# Mutational analysis of a nanobody designed against an integron gene cassette protein

The target is a bacterial integron gene cassette protein.

Target sequence: MEQYISVYTRQQAIEDGFLVAINSLSSKLDGLAKEHYKHPICFTSALWTVVDKAVKNEKWLNDLEGVIHDILWMSRAYKTHLSPSAVHFTVIITGAGRKRNHILELHVHGGDQGEPVITIGYPEDF

Starting nanobody (VHH), numbered sequentially along the chain: DVQLVESGGGLVQAGGSLRLSCAASGFTFSEYNMYWGRQAPGKGREWVSFIGWKEDDIAYASSVKGRFTISRDNAKNTLYLQMNNLKPEDTALYYCAKDDTISSGGDFLSWGQGTQVTVSS

Predicted starting complex, target first:
């Protein structure tokens, strides 16, 4: 009987709520995500909390697609390379507290089956 | 121009081993995440393994974990796939890929032409 060293997987992180799989939320969001990146995208729970709060704030005219679009657009259009596989960028998100400017990172890394995947979150999430 | 040239494929009996190579040119190899993929006849494309540019991020498809080992030699601009205990199910065209997602501002991969691996029972 072989003893296996178990590792915490990306799928487990999604199931546990530490990651939110953007492409899986709806066919519309899958389409939006794929117009920016061909690899599957997760947001960290910290980022998702901010996005969800912004969309639910009735004072602001945010919608989920718009907030996600802004994040994905800024990750491409106004980025600083941290490494060949990572960037940081700033996006304005209103309605999630006093802080409007959010410094985020996008990382490309290997998924559970060796596929390319993307994780977007705050610098401290990495 | 980016060039990725796979070699080391061939016909091997089940239980045998092969070592695939991917010779890279036209870019700074040591700065890019690299992948192995495969496609069996009549099947969709399947990812096999990933290695990060720093070599500290390695992942495998569950179907090959424990049998295949990805590695890279940045001094030789070469990516490797050591394949042990080969099975007929491993029969496929194997190709390497360079991840251009971050550097190009969009999602695409640069692919090699592939090398055929055929495992007989």

All structures and binding effects described here are predicted by computation rather than measured.

## 1. Mutant I102F

Applied to the starting sequence, I102F is predicted to favor binding. In CDR3, I102 lies against target H81, P84, S85, V87 and V108. Phenylalanine gives up the P84 contact and a backbone hydrogen bond to target K79, but adds packing against K79, A86 and L106, suggesting that the ring fills this partly hydrophobic patch more completely. Binder W47 and F108 also gain contacts with target G114 and K38, respectively. This mutant becomes the parent sequence.

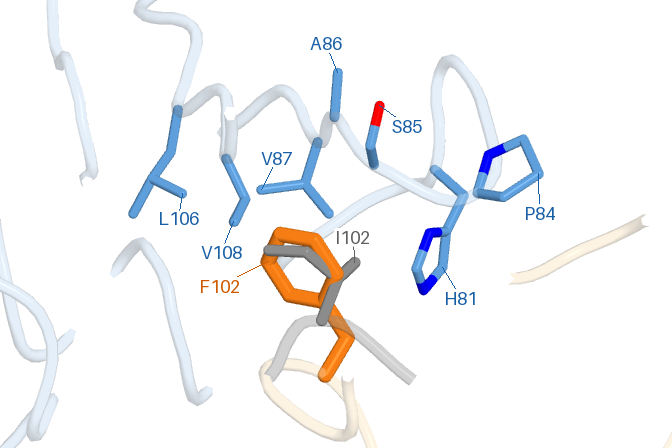
I102F near target H81, V87, L106 and V108, with the old side chain gray, the new one orange and target residues blue. These views use one predicted model apiece and draw its polar contacts as dashes; the text counts only contacts that most of the models share.

## 2. Mutant Y35K

Taken on its own, Y35K appears to disfavor binding strongly in the predictions. Y35 in CDR1 rests on target P116, whereas the lysine mutant cannot be placed reliably on the target. A charge beside the nonpolar proline ring is probably costly to bury. The parent sequence is unchanged.

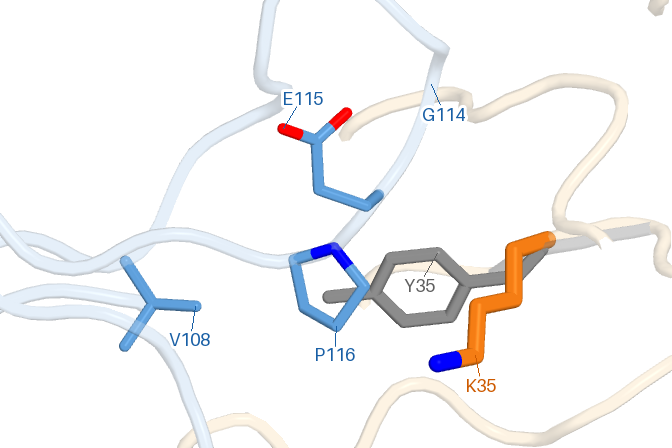
Y35K overlaid on the parent pose, beside target V108, G114, E115 and P116.

## 3. Mutant D57N

If the binder is given D57N, it is expected to bind the target less well. Either side chain at this CDR2 position only grazes target H109 and G110, so local contacts do not explain the decline. Elsewhere, binder W53 loses its hydrogen bond to target S85, and binder A59 and A61 lose contact with target G110 and Q113, suggesting an indirect effect. The mutation is dropped.

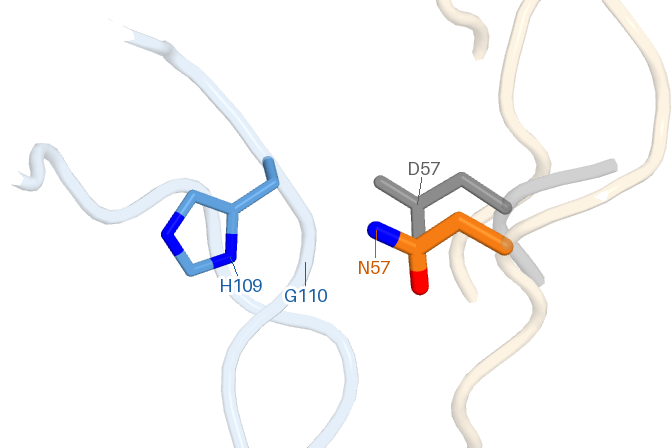
D57N beside target H109 and G110.

## 4. Mutant F102N

The F102N mutant is modelled as a much weaker binder than the parent sequence. F102 contacts a broad target patch that includes V87, L106 and V108, and with asparagine no dependable complex emerges. A small polar amide is probably a poor partner for these aliphatic side chains. F102 stays.

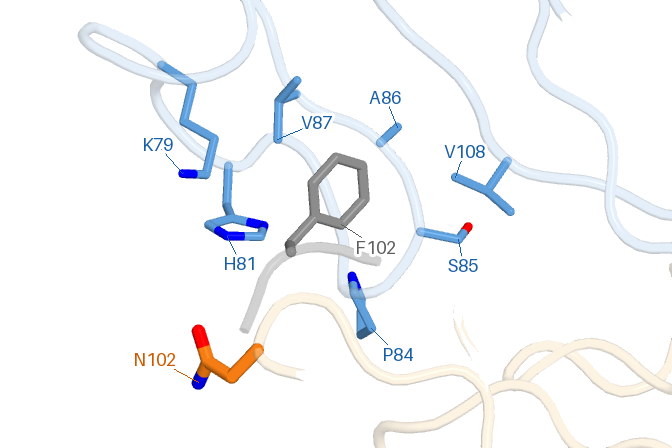
F102N superimposed on the parent pose, near target K79, H81, V87 and V108.

## 5. Mutant Y35I

For Y35I, predicted binding improves. Isoleucine preserves the contact with target P116. Binder F50 now also reaches P116, while binder D57 settles against target H109 and hydrogen-bonds to the G110 backbone. A compact nonpolar residue may let CDR2 sit closer than tyrosine allows, without the charge that lysine brings. Y35I joins I102F in the parent sequence.

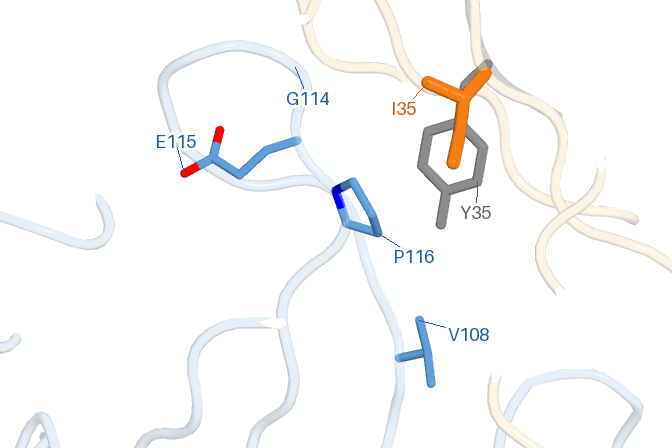
Y35I with target V108, G114, E115 and P116.

## 6. Mutant F50T

Applied to the parent sequence, F50T is predicted to disfavor binding heavily. F50 in CDR2 spans target H109, G110, G114 and P116, but the mutant's position on the target is uncertain. Glycines leave the backbone exposed to a flat ring, and threonine is probably too small to cover that surface. F50 is retained.

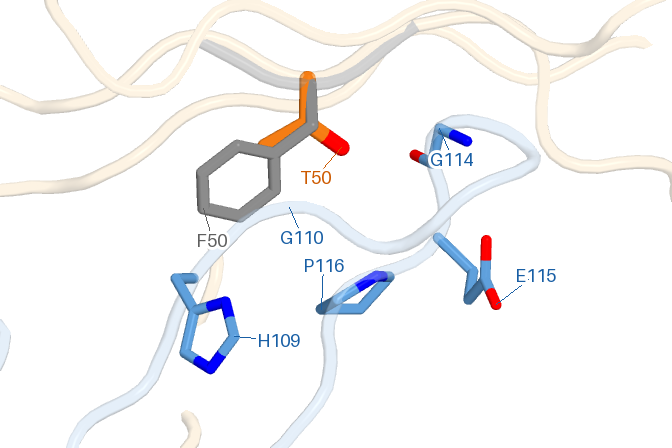
F50T placed on the parent pose, with target H109, G110, G114 and P116.

## 7. Mutant D57I

On its own, D57I appears to weaken computed binding sharply. In the current parent sequence, D57 touches target H109 and hydrogen-bonds to the G110 backbone. The mutant yields no trustworthy bound structure. An isoleucine side chain cannot form that bond and may leave a polar backbone group covered but unpaired. The mutation is not carried forward.

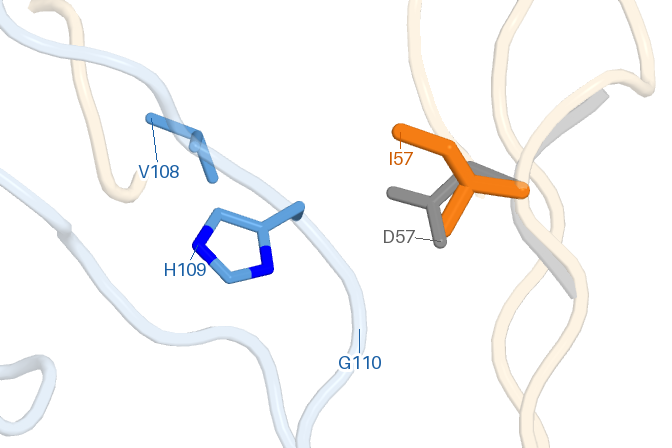
D57I overlaid on the parent pose, beside target V108, H109 and G110.

## 8. Mutant D57N in the Y35I background

Given D57N, the binder that now carries I35 is expected to bind the target worse. Asparagine keeps the contact with target H109 but lacks the hydrogen bond to the G110 backbone. Because the two side chains are nearly the same size, the difference plausibly lies in the carboxylate, a stronger hydrogen-bond acceptor than the amide. D57 remains.

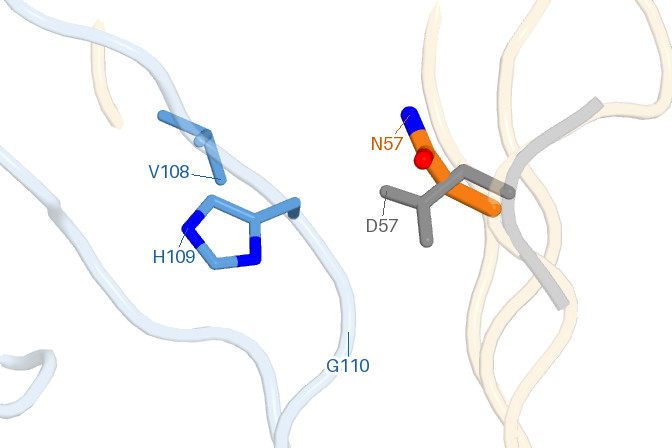
D57N with target V108, H109 and G110.

## 9. Mutant W53T

The W53T mutant is predicted to be a far weaker binder than the parent sequence. W53 in CDR2 lies against target S83 and P84 and hydrogen-bonds to S85. With threonine, the binding mode is unresolved. Its hydroxyl can form hydrogen bonds, but the side chain probably lacks the reach and broad face that the indole offers here. W53 is kept.

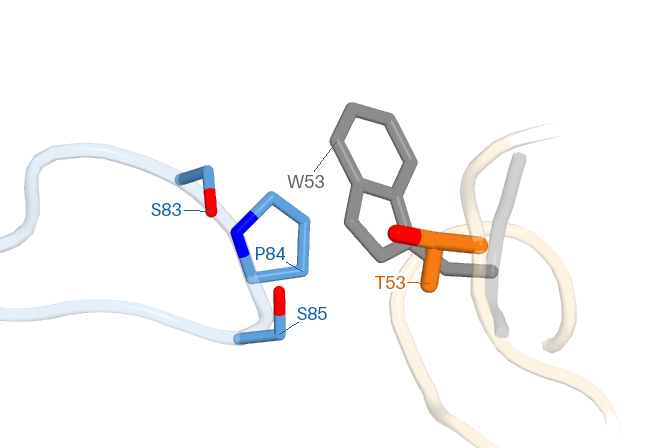
W53T superimposed on the parent pose, near target S83, P84 and S85.

## 10. Mutant E31M

With E31M, predicted binding holds at about the same level. Both glutamate and methionine at this CDR1 position touch target P84. The contact therefore seems to rely on a long side chain lying against the proline, with little need for negative charge. The parent sequence keeps E31.

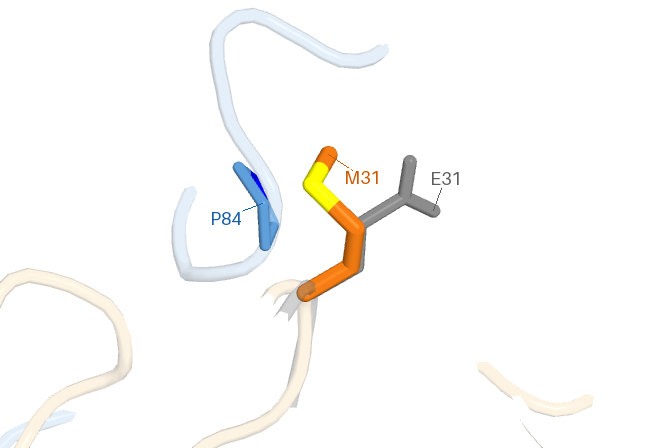
E31M beside target P84.

## 11. Mutant F50Y

Introduced into the parent sequence, F50Y strongly disfavors binding in the predictions. Phenylalanine sits against target H109, G110, G114 and P116, yet adding a hydroxyl leaves no reliable docked arrangement. The hydroxyl may clash or be buried without a partner. Together with F50T, this suggests a closely fitted nonpolar site. The mutation is discarded.

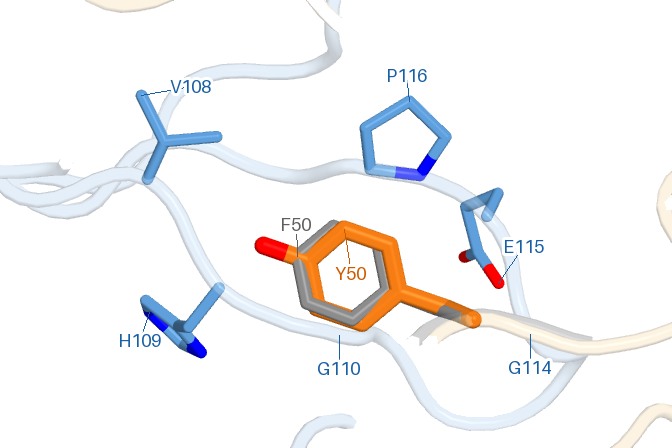
F50Y placed on the parent pose, with target H109, G110, G114 and P116.

## 12. Mutant F102M

Taken alone, F102M appears roughly neutral for predicted binding. Methionine retains packing against target H81, S85, L106 and V108, loses it at K79, A86 and V87, and restores the backbone hydrogen bond to K79. The rest of CDR3 trades contacts: T101, G105 and F108 gain interactions with target I118, K38 and H39, respectively, while binder D99 and L109 lose theirs with H39. A long, flexible hydrophobic residue thus seems able to stand in for the ring. With no clear gain, F102 stays.

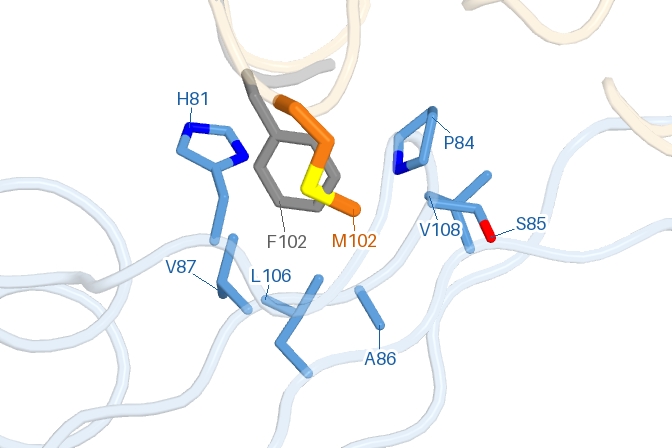
F102M near target H81, S85, L106 and V108.

## 13. Mutant E31D

If the binder receives E31D, it is expected to bind the target much worse. E31 touches target P84, whereas the mutant has no well-defined placement. Aspartate keeps the charge but is shorter than glutamate or methionine, which points to side-chain length, although the P84 contact alone hardly explains so large a loss. E31 is retained.

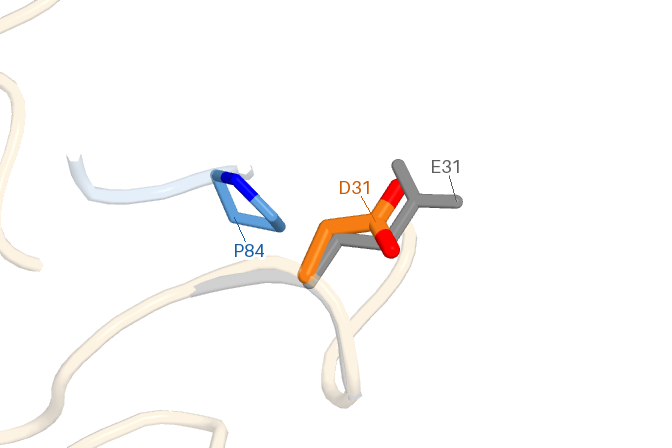
E31D overlaid on the parent pose, beside target P84.

## 14. Mutant F108N

The F108N mutant is modelled as a stronger binder than the parent sequence. F108 in CDR3 leans on target Y37 and K38. Asparagine preserves both contacts, adds target H39 and hydrogen-bonds to the K38 backbone. A small amide probably suits this polar loop because it can pair with the main chain, which a phenyl ring cannot. F108N enters the parent sequence.

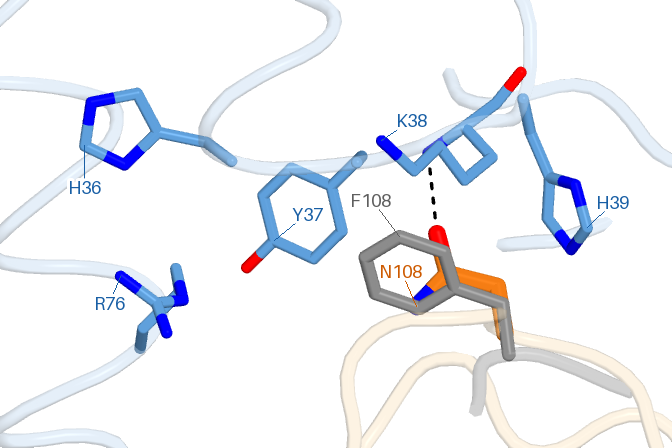
F108N with target H36, Y37, K38, H39 and R76.

## 15. Mutant F102I

For the reversion F102I, predicted binding worsens. Isoleucine regains target P84 but loses K79, L106 and V108, and a new contact between binder T101 and target I118 evidently does not compensate. Phenylalanine and methionine both reach target L106, while isoleucine misses it in both backgrounds, so reach seems to matter alongside hydrophobicity. The parent sequence keeps F102.

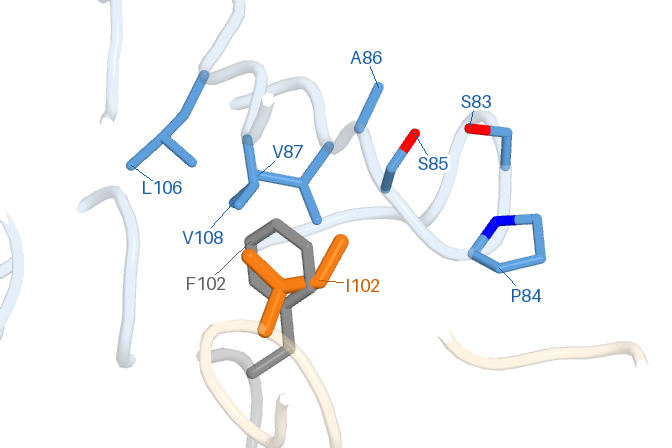
F102I near target P84, V87, L106 and V108.

## Final design and target preferences

The best design is I102F/Y35I/F108N, which is predicted to bind far better than the starting nanobody and has a confidently modelled interface.

Final sequence: DVQLVESGGGLVQAGGSLRLSCAASGFTFSEYNMIWGRQAPGKGREWVSFIGWKEDDIAYASSVKGRFTISRDNAKNTLYLQMNNLKPEDTALYYCAKDDTFSSGGDNLSWGQGTQVTVSS

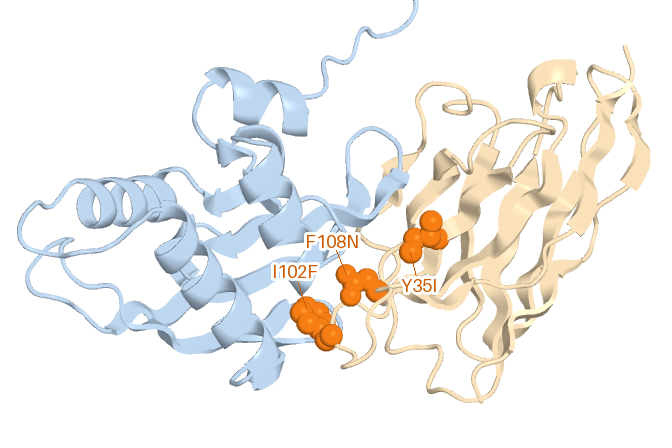
The final complex, with the target pale blue, the binder pale orange and the I102F/Y35I/F108N side chains as orange spheres.

The predictions favor well-fitted hydrophobic side chains over the target's strands. Binder position 102 needs a long nonpolar residue that reaches target L106, with phenylalanine and methionine about equal. Around target P116, the preferred pair is isoleucine at binder position 35 and phenylalanine at 50. Target P84 is served by tryptophan at 53 and a long side chain, glutamate or methionine, at 31.

Short polar residues are favored where the target's backbone is available: aspartate at 57 for target G110 and asparagine at 108 for target K38. Binder D99, T101 and L109 also meet target H39, and framework residues W47, A61 and S62 engage the target's Q113 to P116 stretch, but their preferences are untested.

The predictions argue against lysine at 35, threonine at 50 or 53, and asparagine or the shorter-reaching isoleucine at 102. They also disfavor isoleucine at 57 and the seemingly conservative mutations F50Y, E31D and D57N, in which an added hydroxyl, a shorter chain or a neutralized carboxylate is enough to weaken computed binding.